# Tuning a nanobody against an Actinomycetota antibiotic biosynthesis monooxygenase

The target is an antibiotic biosynthesis monooxygenase from Actinomycetota: MQAMSKTAVLAKLPIKPDAKDTFIDAFGAMLDAVESEEGTEIYILNWGQNDDENTAYIYELYTDGDALAVHSGSDAMKALMGALGGVMAGAPELVMLTPAVGKGL

The starting nanobody, numbered sequentially along its chain: QVQLQESGGGLVQPGGSLRLSCAASGFAVENYNLSWVRQAPGEGREWVSTITRILGFTYYADSVKGRFTIARDNVKNTLYLLMDSLKSDDTAVYYCARSDHGSTELKYWGQGTQVTVSS

This is the structural model for those sequences.
């Protein structure tokens, strides 16, 4: 079988309420960069709802671990990481995931 | 069970350096996200830095980036904050804190250690 060794990440970033637009702008540069990353299949910023509206939830899907490594080592990633210090309100969480089943896989 | 104990605070001159320690018990420091948070007199709590579980990615608030370094020692089961180029705005009680897996909430806290930067 053509084994799907895909990997995913759910990044949870607490964002300062007054820095959400700044974060979106910085995220836009990352979105431009991932357009050329063939191994980055999904890269979506979501906001939490209700009392969680200032938490950014970024769902990322990669064709394999090498694709994740390409993304993680990119100049765009360094730029985004550099911007995070000004926008983050608190401790992040990164959840590493193994895709199991689903539409869009 | 889960306990965090900060130490290493003190009085230091501007431009000086200090190393804070956070001795952990009840869990292995490499298995949880660990953070430093500070509270200056009359201010709310300010997140300073986080080191993530396992892979050890580090995050810093802009106010300390380039001057502070978060690190952990898995053998001594201790979290560190290395503070360089200290300035009066760094005067605060410094806390180490731990999140549970999957959460950004800082649930377990130490009692804090005072850092005073005086001219």

Nothing here has been assayed, so every structure and every effect on binding is a model's prediction.

## Round 1: leucine 106 to tyrosine

Replacing the binder's Leu106, in CDR3, with tyrosine scores far below the starting design. Leucine only grazes the target's Ala91, yet with tyrosine the model cannot place the binder reliably. So light a contact does little to explain the drop. The starting design remains the current lead.

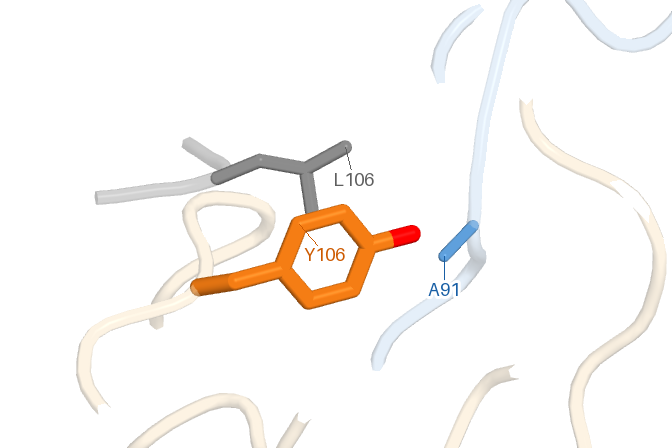
Leucine 106 to tyrosine beside target Ala91, with the old side chain gray, the new one orange and the target blue. Throughout, dashed lines are the polar contacts of just the one model drawn; only those that persist from model to model count as bonds in the text.

## Round 2: asparagine 33 to aspartate

Aspartate in place of Asn33, in the binder's CDR1, ranks worse than the current lead. Asparagine hydrogen-bonds to the target's Glu93, while the variant has no dependable pose. Aspartate has a similar shape but no side-chain donor, so it probably trades that bond for repulsion between negative charges.

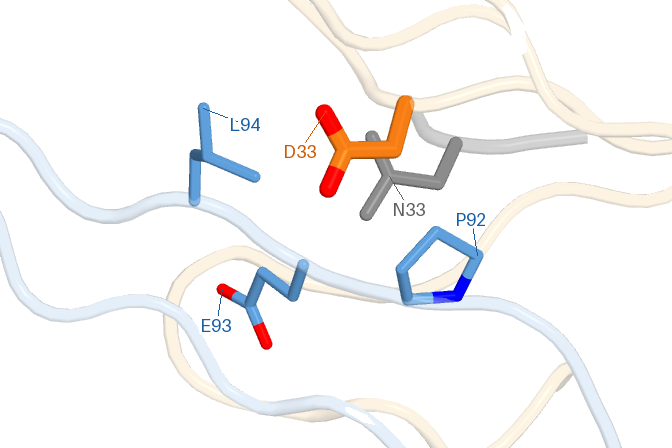
Asparagine 33 to aspartate, with target Pro92, Glu93 and Leu94.

## Round 3: phenylalanine 57 to tyrosine

Computed binding goes down when Phe57, in the binder's CDR2, becomes tyrosine. The original ring rests against the target's Leu94, and adding a hydroxyl leaves the docking uncertain. A polar group may be costly to bury beside this hydrophobic side chain.

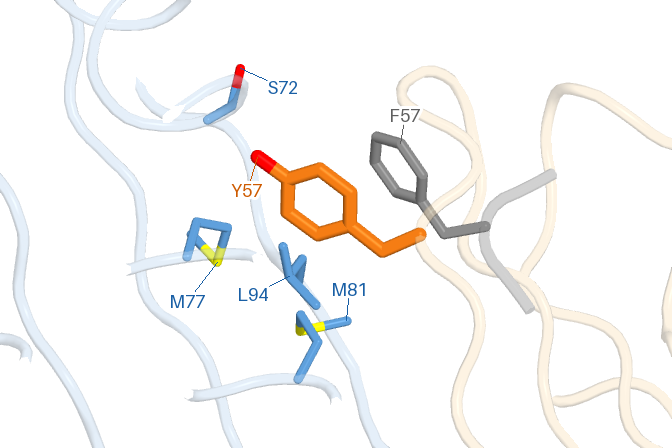
Phenylalanine 57 to tyrosine, near target Ser72, Met77, Met81 and Leu94.

## Round 4: threonine 104 to tyrosine

Swapping the binder's Thr104 for tyrosine comes out far behind in the prediction. This CDR3 threonine nestles against the target's Lys12, Pro14 and Pro92. With tyrosine, no convincing complex emerges, perhaps because the long ring cannot fit where a short, branched side chain sits.

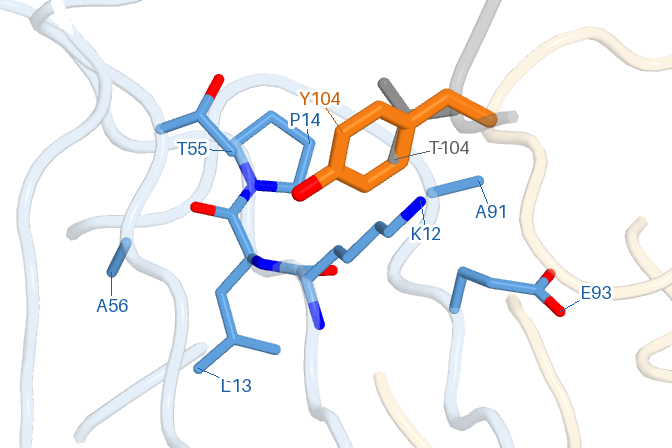
Threonine 104 to tyrosine, among target residues including Lys12, Pro14, Ala91 and Glu93.

## Round 5: threonine 58 to glutamate

Glutamate in place of Thr58, in the binder's CDR2, ranks better than the starting design. Both side chains only brush the target's Met81, so direct contact does not explain the gain. Elsewhere, binder Asn33 picks up a hydrogen bond to the backbone of target Pro92, which may reflect a small shift in the fit. The Glu58 design becomes the current lead.

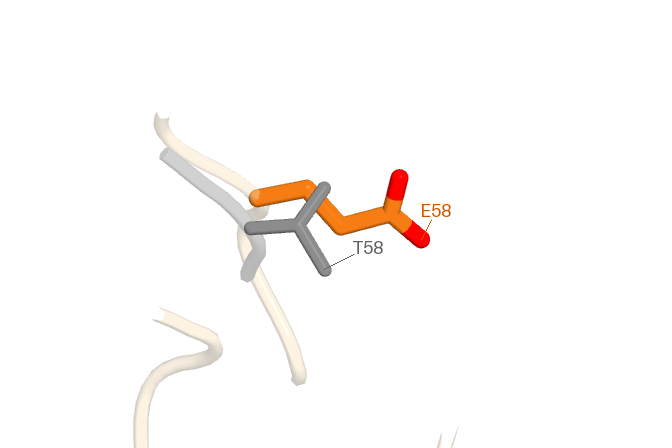
Threonine 58 to glutamate, with no target residue near enough to draw.

## Round 6: threonine 104 to asparagine

With asparagine replacing its Thr104, the binder scores far below the current lead. Threonine's packing against target Lys12, Pro14 and Pro92 gives way to an unreliable pose. Asparagine is much smaller than tyrosine, so bulk alone is an unlikely explanation for both results. Threonine's branched shape and methyl group may be what suits the proline rings.

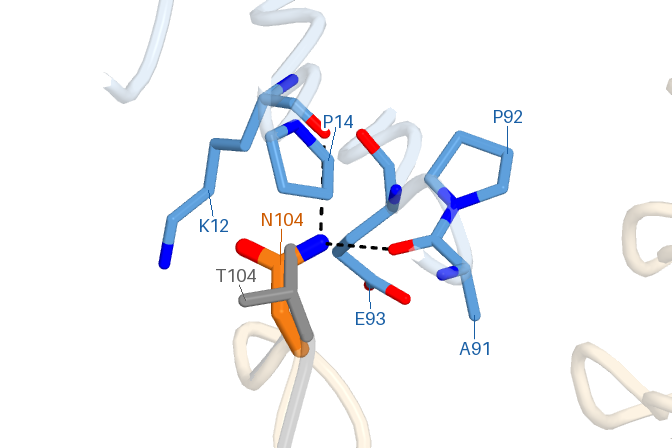
Threonine 104 to asparagine, with target Lys12, Pro14, Ala91, Pro92 and Glu93.

## Round 7: leucine 106 to proline

Changing the binder's Leu106 to proline sends computed binding sharply down. There is only a glancing contact with target Ala91 to lose, but the model no longer settles on a complex. Both tyrosine and proline might disturb a role leucine plays in shaping CDR3, although the contacts cannot establish that.

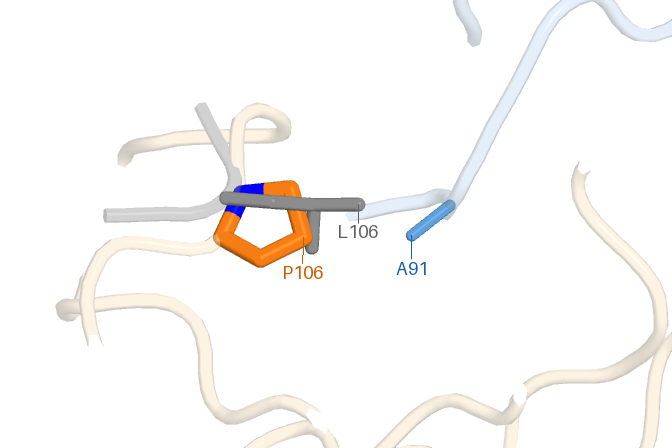
Leucine 106 to proline, next to target Ala91.

## Round 8: threonine 50 to arginine

The replacement of Thr50 with arginine, in the binder's CDR2, ranks far worse than the current lead. Threonine lies against the target's Ala91 and Pro92, whereas the arginine variant cannot be placed with confidence. These small nonpolar residues probably offer neither room for a long side chain nor a partner for its charge.

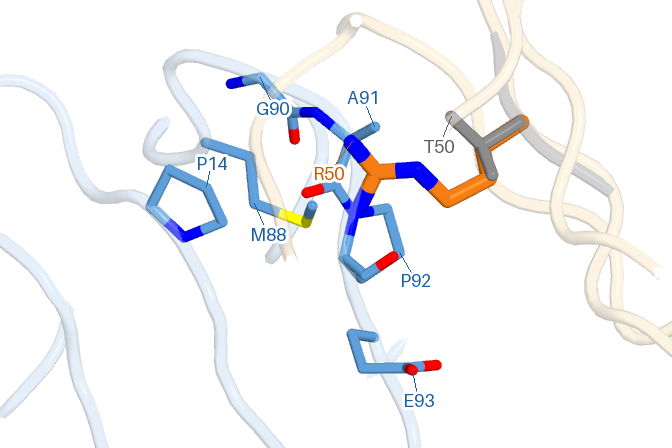
Threonine 50 to arginine, laid onto the earlier design's pose, near target residues including Met88, Ala91 and Pro92.

## Round 9: threonine 50 to phenylalanine

Phenylalanine at binder position 50 comes out far behind in the prediction. Its ring could in principle suit the target's Ala91 and Pro92, which threonine contacts, but the resulting pose is uncertain. Being hydrophobic is apparently not enough, and the site may demand a close match in shape.

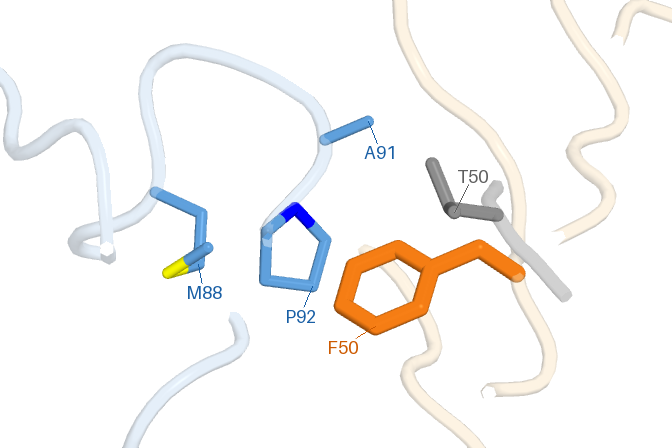
Threonine 50 to phenylalanine, with target Met88, Ala91 and Pro92.

## Round 10: arginine 53 to leucine

Turning Arg53, in the binder's CDR2, into leucine leaves computed binding about level. Arginine forms a salt bridge with target Glu93 and a hydrogen bond to the backbone of target Leu94. Leucine instead leans on the target's Leu94 and Met96.

Nearby contacts shift too: binder Asn33 moves its backbone hydrogen bond from target Pro92 to Leu94, and binder Phe57 loses its hold on that same leucine. The gains and losses seem to cancel, and the current lead keeps Arg53.

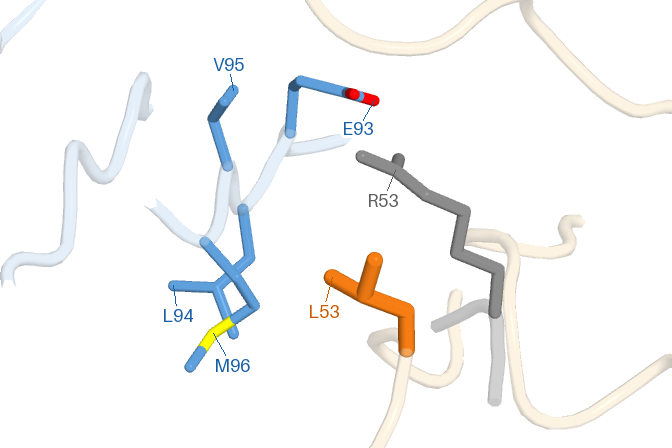
Arginine 53 to leucine, along target Glu93, Leu94, Val95 and Met96.

## Round 11: threonine 50 to valine

Valine in place of the binder's Thr50 scores far below the current lead. It is nearly the same shape as the threonine that meets target Ala91 and Pro92, yet it yields no trustworthy pose. The difference is a methyl for a hydroxyl, which suggests that the hydroxyl matters. It makes no modelled hydrogen bond to the target, so its role might lie within the nanobody.

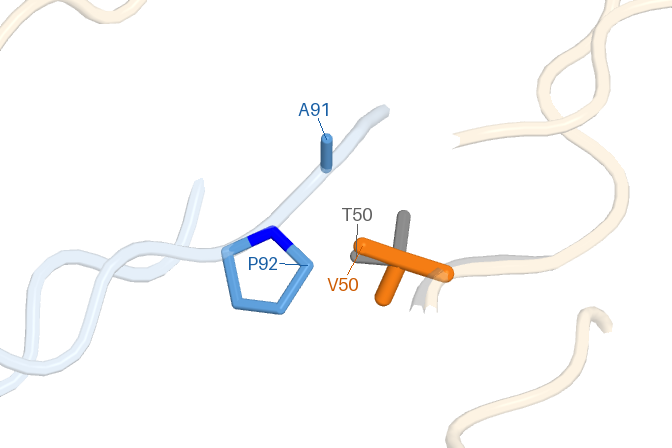
Threonine 50 to valine, laid onto the earlier design's pose beside target Ala91 and Pro92.

## Round 12: threonine 104 to tyrosine

Tyrosine replaces the binder's Thr104 again, now with Glu58 present, and ranks far worse than the current lead. As before, a defined fit against target Lys12, Pro14 and Pro92 turns into a doubtful one. Glu58 evidently does not make this site tolerate the ring.

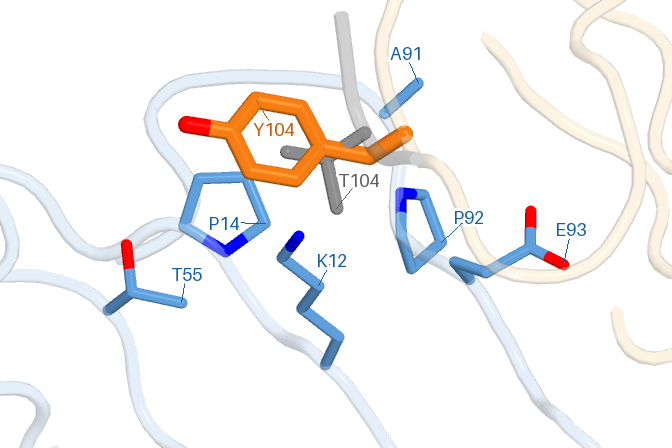
Threonine 104 to tyrosine, surrounded by target residues including Lys12, Pro14 and Pro92.

## Round 13: tyrosine 59 to phenylalanine

Computed binding goes up sharply when Tyr59, in the binder's CDR2, becomes phenylalanine. Both rings sit against the target's Met81, Leu84, Met88 and Pro92. All of these are nonpolar, so removing the hydroxyl probably preserves the packing while avoiding the cost of pulling a polar group out of water. Phe59 joins Glu58 in the current lead.

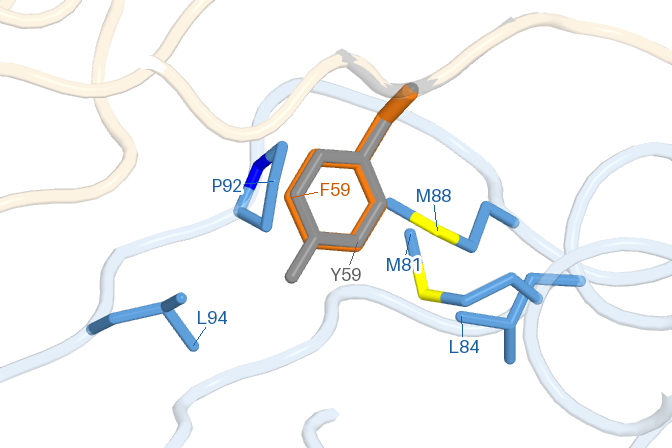
Tyrosine 59 to phenylalanine, with target Met81, Leu84, Met88, Pro92 and Leu94.

## Round 14: threonine 50 to aspartate

With aspartate replacing its Thr50, the binder scores far below the current lead. Threonine's contact with target Ala91 and Pro92 gives way to an unsettled pose, and burying a charge there is likely to be expensive. Taken together, the replacements at this position suggest a need for both compact shape and a neutral hydroxyl.

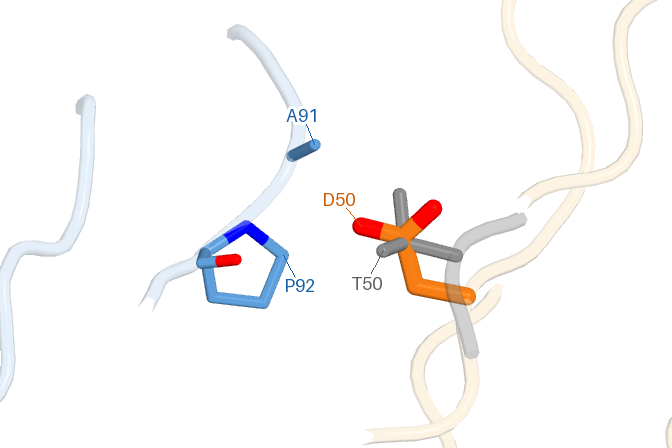
Threonine 50 to aspartate, beside target Ala91 and Pro92.

## Round 15: serine 103 to histidine

Exchanging Ser103 for histidine, in the binder's CDR3, comes out far behind in the prediction. Either residue only skims the target's Glu93, though binder Thr50 loses its contact with target Ala91. The larger side chain may nudge the loop, but these small changes do not account for so large a fall.

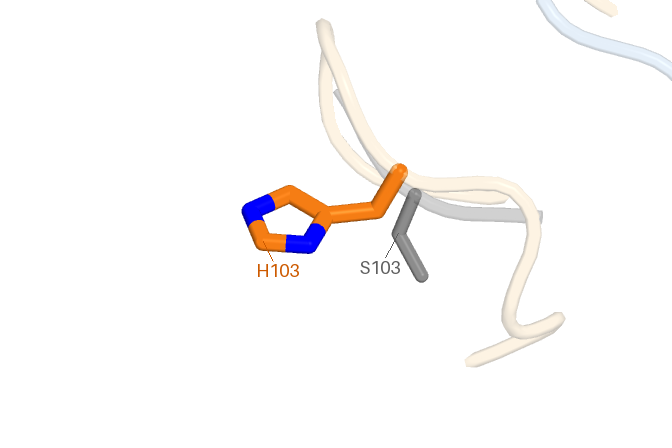
Serine 103 to histidine, with no target residue close enough to show.

## Round 16: threonine 104 to phenylalanine

Phenylalanine in place of the binder's Thr104 ranks far worse than the current lead. On the target, the ring keeps contact with Lys12 but leaves Pro14 and Pro92 for Leu10, Glu93 and Val95.

The effects spread: binder Arg53 loses its salt bridge to target Glu93, and binder Thr50 parts from target Ala91. New contacts, such as binder Phe57 with target Ser72, apparently do not compensate. Threonine's particular fit seems to matter more than added surface.

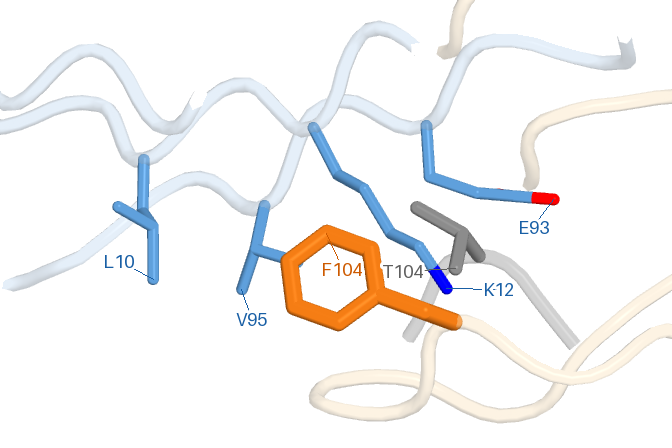
Threonine 104 to phenylalanine, with the old binder laid onto the new pose near target Leu10, Lys12, Glu93 and Val95.

## Round 17: threonine 52 to leucine

Replacing Thr52 with leucine, in the binder's CDR2, comes out ahead in the prediction. Threonine hardly reaches the target's Leu94, while leucine settles against both it and target Pro92. The added hydrophobic contact appears to outweigh the loss of binder Asn33's hydrogen bond to the backbone of target Pro92. The current lead now carries Leu52 alongside Glu58 and Phe59.

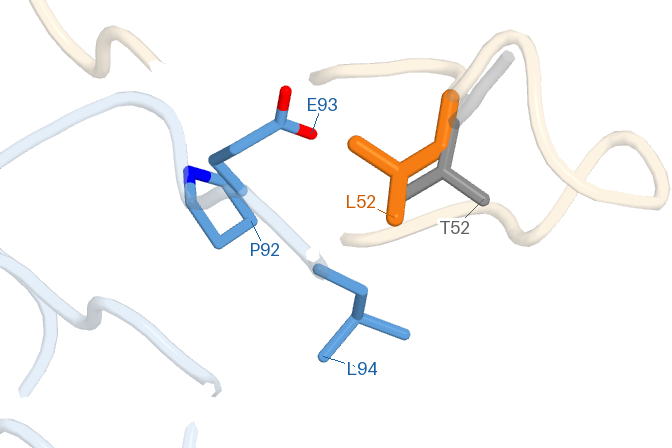
Threonine 52 to leucine, with target Pro92, Glu93 and Leu94.

## Round 18: asparagine 33 to isoleucine

Computed binding goes down steeply when the binder's Asn33 becomes isoleucine. Asparagine hydrogen-bonds to target Glu93, and the variant has no reliable placement. Like aspartate, isoleucine lacks a side-chain donor, so both results point to the value of that bond.

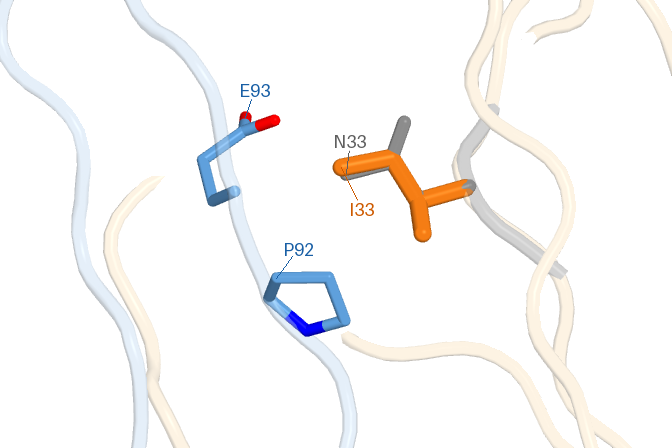
Asparagine 33 to isoleucine, laid onto the earlier design's pose beside target Pro92 and Glu93.

## The final design: Leu52, Glu58 and Phe59

The best design combines threonine 52 to leucine, threonine 58 to glutamate and tyrosine 59 to phenylalanine. It ranks far better than the start, and its interface is predicted with confidence.

Its sequence: QVQLQESGGGLVQPGGSLRLSCAASGFAVENYNLSWVRQAPGEGREWVSTILRILGFEFYADSVKGRFTIARDNVKNTLYLLMDSLKSDDTAVYYCARSDHGSTELKYWGQGTQVTVSS

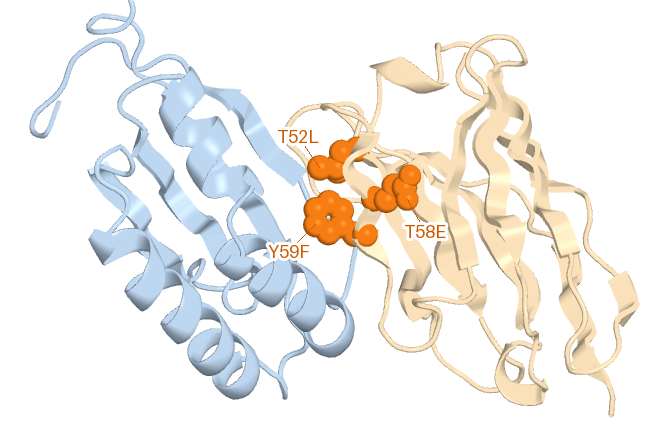
The final complex, with the target pale blue, the binder pale orange and the side chains that differ from the start as orange spheres.

## What this target wants from a binder

The predictions favor nonpolar side chains over the target's hydrophobic surface. Binder Phe59 covers target Met81, Leu84, Met88 and Pro92, while binder Leu52, Ile54 and Phe57 gather around target Leu94. On the binder, phenylalanine scores above tyrosine at both 57 and 59, position 53 accepts arginine or leucine, and glutamate is favored at 58 for unclear reasons.

Several untested binder positions also carry the modelled interface. Trp47 lies against target Met88, Gly90 and Ala91. The binder's Asp62 and Lys65 hydrogen-bond to the backbone of a target helix, and its Gly102 backbone bonds to target Lys12 and Glu93.

Elsewhere, the predictions favor keeping what is already there: a hydrogen-bond donor at binder position 33, facing target Glu93, and compact threonines at 50 and 104, against the target's prolines. They argue against bulk or charge at 50, aromatic rings at 104, and even modest swaps such as valine at 50 or asparagine at 104. The binder's Ser103 and Leu106 also look best left alone, since every replacement tried there sharply lowers computed binding despite their slight contact with the target.